The starting design was an antibody Fv directed at pyruvate carboxylase subunit B from Euryarchaeota, with loops from both chains spread over the target's strands and connecting loops. All structures and binding outcomes described here were computed predictions, not measurements.

Target: MNEFKIKVDGKEHQIKLKKVADGEYQVFYDEFIYEVSILKKVQKKKDDSQYRKENDIVYVDSLIGGIVLKLTKKSGERVVKGDPIMTLIAMKMETEIHAPEAGVLSRIPVYEGMIVEKGELLFVIDTK

Starting design: VH: EVQLVESGGGLVQPGRSLRLSCAASGFTFSDFHMNWVRQAPGKGLEWVSGISKDGRSTSYADSVQGRFTISRDNGKNSLYLQMNSLRAEDTALYFCAKEGAGLGEENYGIVWGQGTMVTVSS VL: QSELTQPRSVSGSPGQSVTISCTGSSSDVGDYMVVHWYQQHPGKAPKLLISGNSDRESGVPDRFSGSKSGNTASLTISGLQAEDEADYYCQSNDLSRRAFVFGTGTDVTVL

Backbone model:
Amino acid sequence: MNEFKIKVDGKEHQIKLKKVADGEYQVFYDEFIYEVSILKKVQKKKDDSQYRKENDIVYVDSLIGGIVLKLTKKSGERVVKGDPIMTLIAMKMETEIHAPEAGVLSRIPVYEGMIVEKGELLFVIDTK
Amino acid sequence: EVQLVESGGGLVQPGRSLRLSCAASGFTFSDFHMNWVRQAPGKGLEWVSGISKDGRSTSYADSVQGRFTISRDNGKNSLYLQMNSLRAEDTALYFCAKEGAGLGEENYGIVWGQGTMVTVSS
Amino acid sequence: QSELTQPRSVSGSPGQSVTISCTGSSSDVGDYMVVHWYQQHPGKAPKLLISGNSDRESGVPDRFSGSKSGNTASLTISGLQAEDEADYYCQSNDLSRRAFVFGTGTDVTVL
Repeated sequence: MNEFKIKVDGKEHQIKLKKVADGEYQVFYDEFIYEVSILKKVQKKKDDSQYRKENDIVYVDSLIGGIVLKLTKKSGERVVKGDPIMTLIAMKMETEIHAPEAGVLSRIPVYEGMIVEKGELLFVIDTK
Repeated sequence: EVQLVESGGGLVQPGRSLRLSCAASGFTFSDFHMNWVRQAPGKGLEWVSGISKDGRSTSYADSVQGRFTISRDNGKNSLYLQMNSLRAEDTALYFCAKEGAGLGEENYGIVWGQGTMVTVSS
Repeated sequence: QSELTQPRSVSGSPGQSVTISCTGSSSDVGDYMVVHWYQQHPGKAPKLLISGNSDRESGVPDRFSGSKSGNTASLTISGLQAEDEADYYCQSNDLSRRAFVFGTGTDVTVL
């Protein structure tokens, strides 16, 4: 839970924030709890990747350079088309990379914090 | 299992050159970025240089820029560091380091060799 | 010349908690800084403990935990044991320089 000072109508207030879901927060102020949603930032599905398929194996490459911010799946997991696999960050913009087909994630040759380049292999799905 | 074996270290005079090698096995070498990291005796870890998986992108610490050259031969599963114009401050144990794979893979993060010692002394 | 600053040393008695800070030099990158933690015993290669700010590696005891707030990451060792006496390094990647950045290192002593 993070503490912040905010200015409302020229007056400074101290608040605490608790994230309760993606884009949803509880704000603690003066013994009250407020439920707050970030309306401006519901961005879905910019997928900065491309893929190729060889012999039932799908290879997913990055279209951008950036940093791997988060991995949401592990090698060995089964996935379905559209499942989020990881988040990349470039120029302060997050992008989710999704499974293009169902199968087993057989490789994830990147780690959280890794610098990736355009064209870098991000993960491999075995579709059998 | 992933193995990284460094070689080529030794005692050299200031101003001379050495070439370090790292033999890699147990993984597909051409799939991973590679790095050199060094540690002076009694000191902390210092990143020295990195090279992309295809060998086309390289980077260097300011302390070695213009003197050291990183290279790789994906056909021989080998990483190299050419060290020219060596100085006393280059004295260190030099590690070959593989950038790792993701969650659920063995060897997440950075995988290290055991190092080869370089001593630069008159 | 990016650097991650750590305390030079920390100490604690068996069973106590110690916390090692790792502070980046630039606040502009702190929000997206991803920090890893390594343990190094004398004469050995570093061993990864914590990745992705807070994720324990397989086989690492629960007494090791990591967190991050802004440009400061923390490694906490709760229930300190004799084998935890070692050097500890944080590490992140610097996209603009295409470089690893290691922390200055912290010597943990078990009293």

Numbering runs sequentially along each chain, and binder residues are marked heavy or light. Heavy CDR-H3 made backbone hydrogen bonds to target Ser75, Ile108 and Val110, while both chains surrounded target Tyr111. Light CDR-L1 and CDR-L3 covered target Ile67, Ile89 and Ile115, and salt bridges reached target Arg107, Glu117 and Glu120. Each variant was compared with the parent sequence, the best design up to that point.

The first change, heavy p.Leu103Lys, replaced a CDR-H3 leucine resting against target Leu71 and Lys74. It strengthened predicted binding and was kept. The lysine preserved a backbone hydrogen bond to target Ser75 and added a salt bridge to target Glu112, a plausible source of the gain.

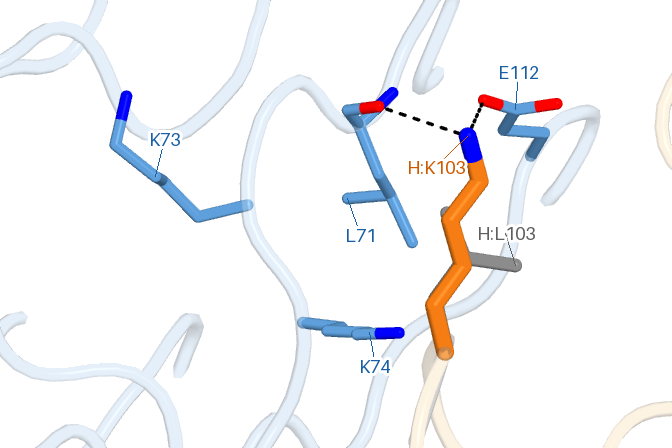
Heavy p.Leu103Lys is shown near target Leu71, Lys74 and Glu112, with the old side chain gray, the new one orange and target residues blue. These views use one predicted model apiece and draw its polar contacts as dashes; only those that persist from model to model count as bonds in the text.

Heavy p.Gly100Tyr/p.Ala101Trp enlarged two CDR-H3 residues that only grazed the target around Pro109 and Tyr111. In the parent sequence, the pair seemed unfavorable to predicted binding and was dropped. The tyrosine met target Tyr111, and the tryptophan met target Arg107 and Pro109. Fitting both rings may have strained a loop that bound through its backbone.

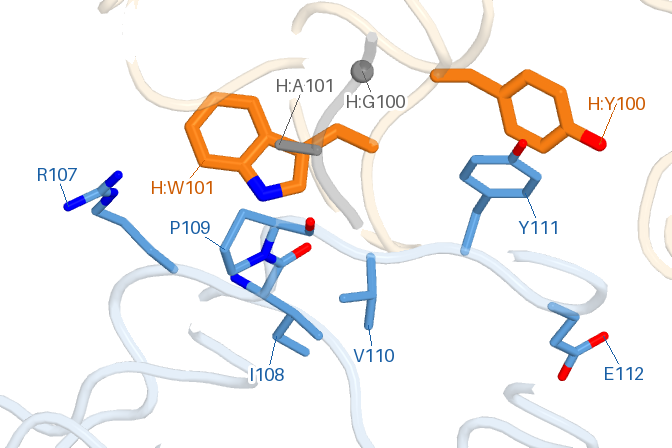
Heavy p.Gly100Tyr/p.Ala101Trp is shown along target Arg107 to Glu112.

Next came light p.Arg98Lys/p.Phe100Trp in CDR-L3, where the arginine lay against target Glu117 in a salt bridge and the phenylalanine skimmed target Tyr111. The result was a far tighter predicted binder and became the parent sequence. The lysine kept the bridge, and the tryptophan remained at the fringe. Elsewhere, heavy Ala101 gained contact with target Pro109 and light Val34 with target Leu69, while heavy Lys103 lost its hold on target Lys74 and Glu112. The interface may have settled differently, but neither change could be credited alone.

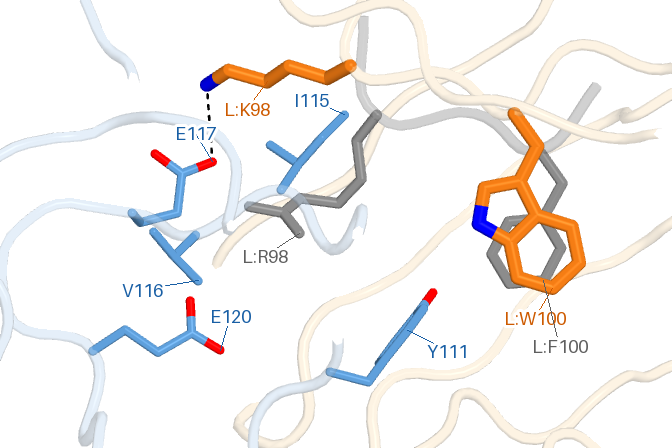
Light p.Arg98Lys/p.Phe100Trp is shown with target Tyr111, Ile115 and Glu117.

Light p.Gly52Asp/p.Trp100Tyr altered a CDR-L2 glycine just within reach of target Glu112 and the tryptophan bordering target Tyr111. The pair greatly weakened predicted binding and was discarded. No reliable pose emerged, so repulsion between the aspartate and target Glu112 remained a conjecture.

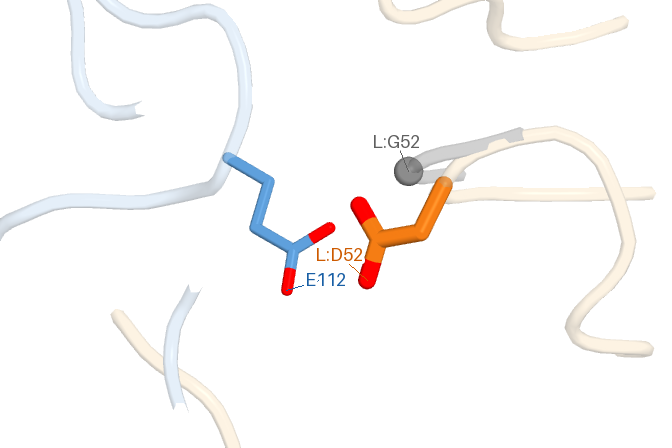
Light p.Gly52Asp is shown beside target Glu112.

Heavy p.Lys53Val/p.Glu105Gln was combined with light p.Lys98Trp. Heavy Lys53 had brushed target Pro109 and Glu120, heavy Glu105 had hydrogen-bonded to target Ser75 and the Ile108 backbone, and light Lys98 had paired with target Glu117. The combination appeared strongly unfavorable to computed binding and was set aside. The complex could not be placed with confidence, though removing three charges plausibly cost polar contacts.

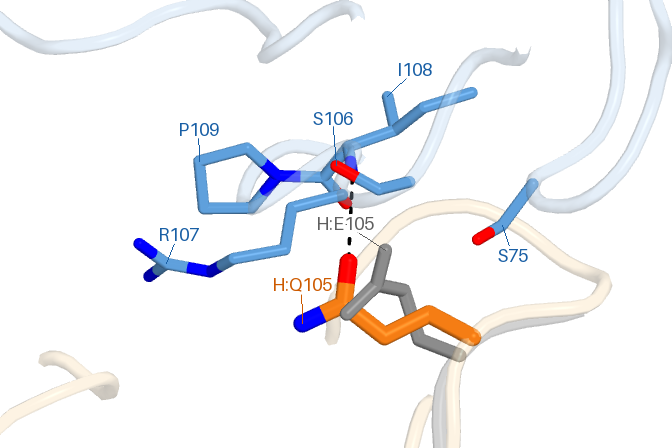
Heavy p.Glu105Gln is shown with target Ser75, Arg107 and Ile108.

Heavy p.Glu99Tyr replaced a CDR-H3 glutamate that lay against target Tyr111 and hydrogen-bonded to it. This variant was a far looser predicted binder and was not kept. Its pose was uncertain, but a bulky ring probably could not stand in for a carboxylate at such a crowded site.

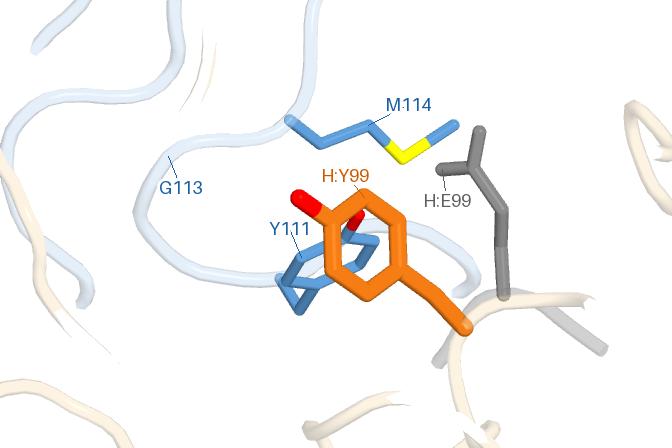
Heavy p.Glu99Tyr is laid onto the parent's pose near target Tyr111, Gly113 and Met114.

Light p.Val34Pro changed a CDR-L1 valine touching target Leu69, Glu112 and Gly113. It sharply weakened predicted binding, so valine stayed. Proline touched the same residues, and light Met33 even gained contact with target Ile67. The contacts did not explain the loss, although proline's restricted backbone and missing amide hydrogen might.

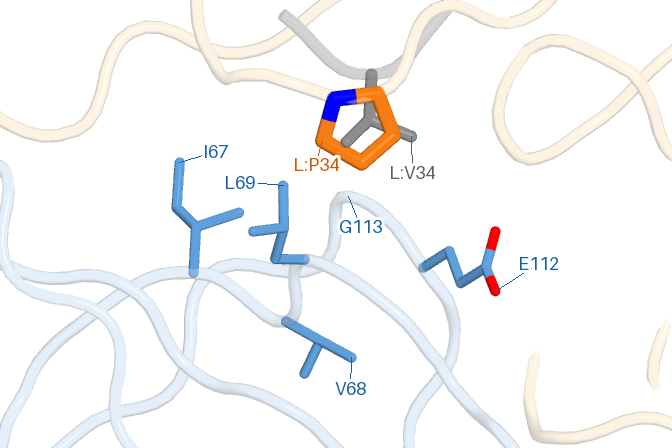
Light p.Val34Pro is shown with target Leu69, Glu112 and Gly113.

Light p.Leu95Ile reshaped a CDR-L3 side chain covering target Gly66, Ile67 and Ile115. It seemed inconsequential for predicted binding, and leucine was retained. Isoleucine kept the first two contacts but lost the third, suggesting some tolerance in hydrophobic shape here.

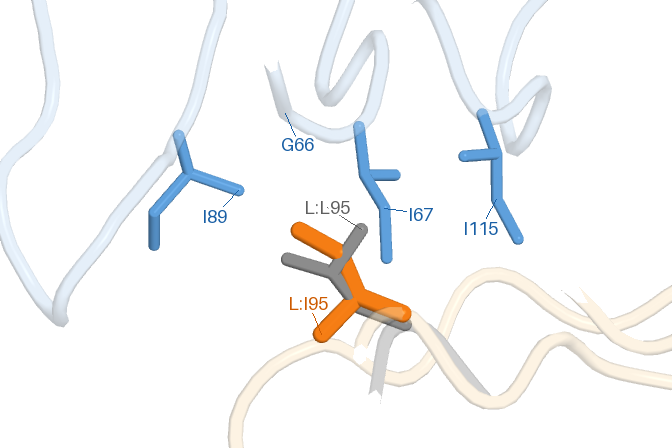
Light p.Leu95Ile is shown with target Gly66, Ile67 and Ile115.

Heavy p.Gly104Tyr put a ring on a CDR-H3 glycine that scarcely reached target Ser75. The variant was predicted to bind far more loosely and was dropped. The tyrosine contacted that serine, but heavy Gly102 traded its backbone bond to target Ile108 for one to target Pro109, and heavy His33 lost contact with target Met114. Glycine probably permitted a loop shape that tyrosine disturbed.

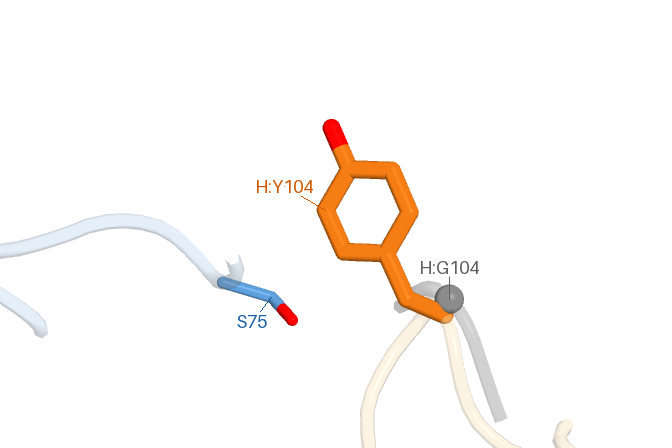
Heavy p.Gly104Tyr is shown beside target Ser75, with the parent laid onto the variant's pose.

Heavy p.Ser57Arg lengthened a CDR-H2 residue that hydrogen-bonded to target Glu117. It strengthened modelled binding and was carried forward. Both the arginine and light Lys98 now lay against that glutamate. A long, positive side chain likely suited this acidic patch, although the arginine formed no salt bridge in this variant.

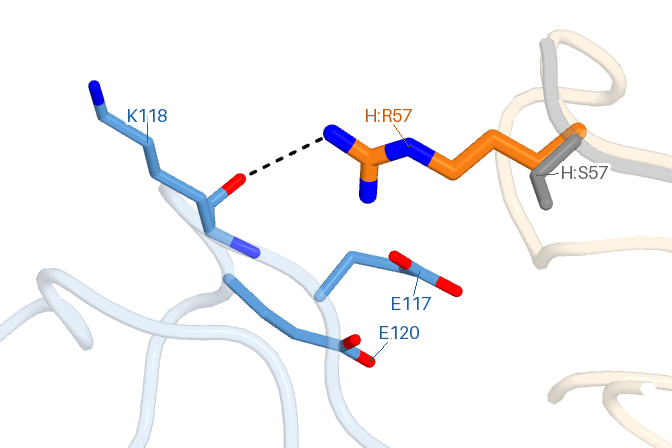
Heavy p.Ser57Arg is shown with target Glu117, Lys118 and Glu120.

Heavy p.His33Leu/p.Lys103Asp came next. The CDR-H1 histidine had touched target Met114 and hydrogen-bonded to target Glu120, while the lysine, again beside target Lys74, had bonded through its backbone to target Ser75. Together the changes appeared highly unfavorable to predicted binding and were discarded. Leucine kept only the methionine contact. Aspartate shifted to target Arg107 and Ile108, and heavy Glu105 lost target Ser75 and Arg107. The missing hydrogen bonds, competition between the two acids, or both could have been responsible.

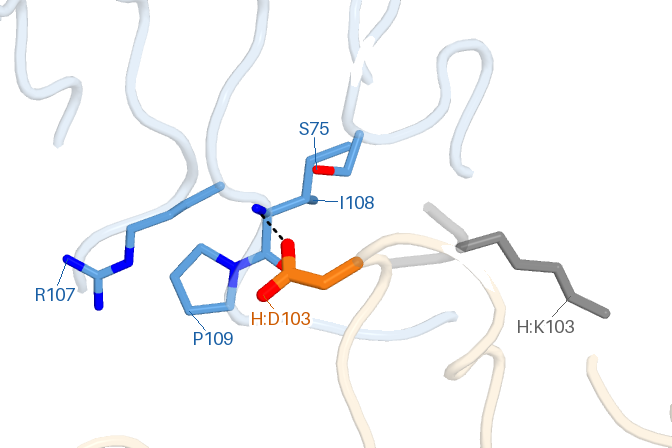
Heavy p.Lys103Asp is shown near target Ser75, Arg107 and Ile108, with the parent laid onto the variant's pose.

Heavy p.Ser52Lys extended a CDR-H2 serine with no consistent target contact. The variant was predicted to bind about as tightly as the parent sequence and was not adopted. The lysine lay against target Glu117, bridged to target Glu120 and hydrogen-bonded to the target Ile115 backbone, while heavy Arg57 gained a bridge to target Glu117. The cost of stripping water from these charges may have offset the new bonds.

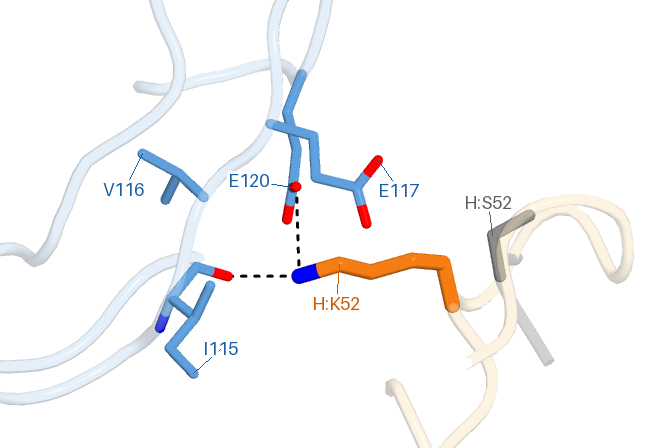
Heavy p.Ser52Lys is shown with target Ile115, Glu117 and Glu120.

Heavy p.Ser52Lys/p.Gly109Ser was then combined with light p.Tyr32His. Neither heavy residue had engaged the target steadily, whereas the CDR-L1 tyrosine had touched target Ile89 and Lys92. The trio strengthened predicted binding and entered the parent sequence. The lysine repeated its contacts, the new CDR-H3 serine found no lasting partner on the target, and histidine retained only target Ile89. Since the lysine alone had made little difference, the gain presumably required at least one companion change, for reasons the contacts left unclear.

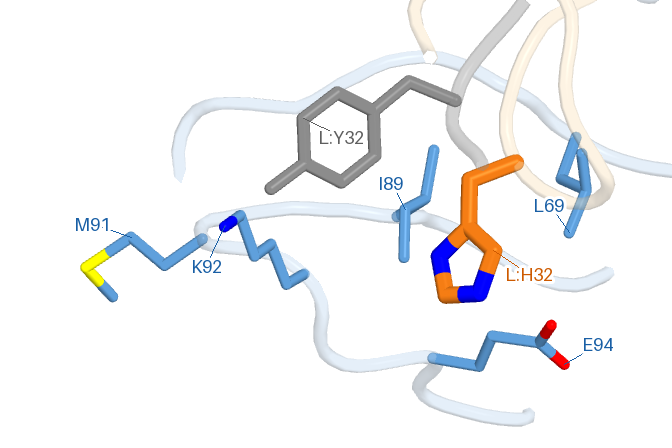
Light p.Tyr32His is shown with target Leu69, Ile89 and Lys92.

Heavy p.Lys103Arg/p.Glu105Asp conserved both charges. The lysine had rested on target Lys74, and the glutamate on target Ser75, Arg107 and Ile108. The pair seemed unfavorable to computed binding and was not kept. Arginine reproduced the lysine's contacts, while aspartate kept the hydrogen bonds but no longer nestled against target Ser75. Shorter reach may have mattered, though neither change was tested alone.

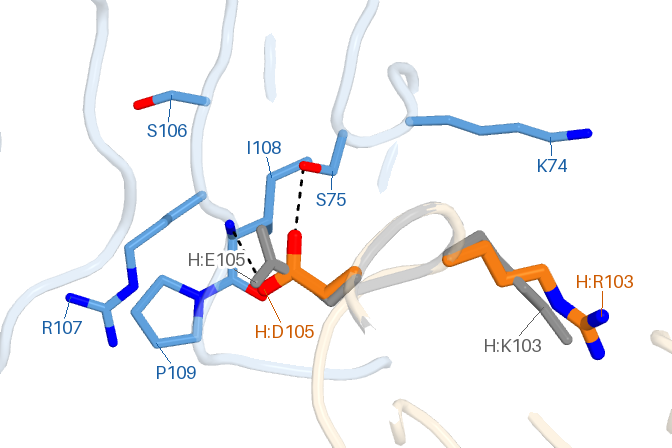
Heavy p.Lys103Arg/p.Glu105Asp is shown near target Lys74, Ser75 and Arg107, with the parent laid onto the variant's pose.

Heavy p.Lys53Tyr removed a CDR-H2 positive charge lying near the similarly charged target Arg107. The result was a far looser predicted binder and was dropped. Tyrosine found no stable contact, and neighboring heavy Lys52 lost its backbone bond to target Ile115, its contact with target Glu117 and its bridge to target Glu120. Disturbing the loop probably outweighed both the relief of repulsion and a new bridge from light Asp55 to target Lys70.

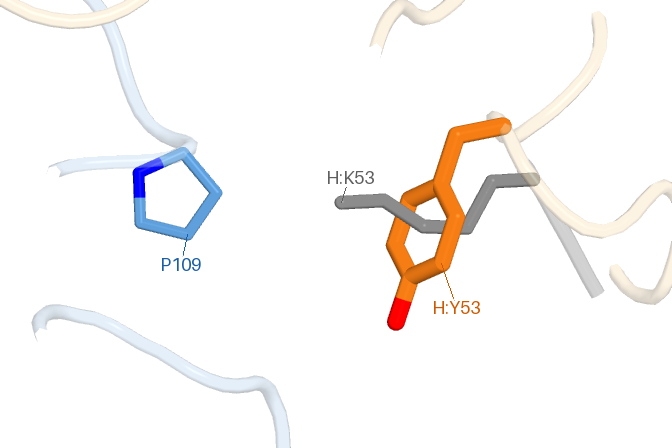
Heavy p.Lys53Tyr is shown near target Pro109.

The best design overall carried heavy p.Ser52Lys/p.Ser57Arg/p.Leu103Lys/p.Gly109Ser and light p.Tyr32His/p.Arg98Lys/p.Phe100Trp. Its interface was modelled with confidence, and its predicted binding far exceeded that of the starting design.

Final design: VH: EVQLVESGGGLVQPGRSLRLSCAASGFTFSDFHMNWVRQAPGKGLEWVSGIKKDGRRTSYADSVQGRFTISRDNGKNSLYLQMNSLRAEDTALYFCAKEGAGKGEENYSIVWGQGTMVTVSS VL: QSELTQPRSVSGSPGQSVTISCTGSSSDVGDHMVVHWYQQHPGKAPKLLISGNSDRESGVPDRFSGSKSGNTASLTISGLQAEDEADYYCQSNDLSRKAWVFGTGTDVTVL

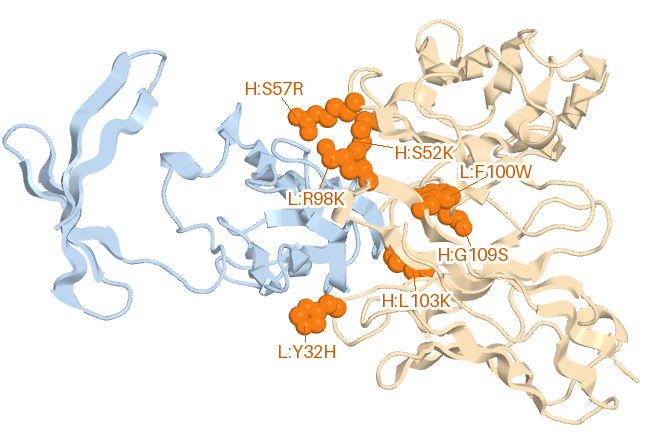
The final complex is shown with the target pale blue, the binder pale orange and side chains differing from the start as orange spheres.

The predictions favored a binder that held target Tyr111 with heavy Glu99 and light His36, and met target Glu117 and Glu120 with positive heavy Lys52, heavy Arg57 and light Lys98, plus a hydrogen bond from heavy His33. Aliphatic light Val34 and light Leu95 covered target Leu69 and Ile67, and light Trp100 was favored together with light Lys98. Heavy CDR-H3 fared best with small residues at 100, 101 and 104, lysine at 103 and glutamate at 105, probably preserving its bonds to target Ser75, Ile108 and Val110.

The predictions argued against adding aromatic bulk at heavy 53, 99, 104 or the 100 and 101 pair, and against proline at light 34. New acids at light 52 or heavy 103 also looked risky, though they were tested only in combinations. Added contacts offered no predicted benefit when they displaced this network of hydrogen bonds.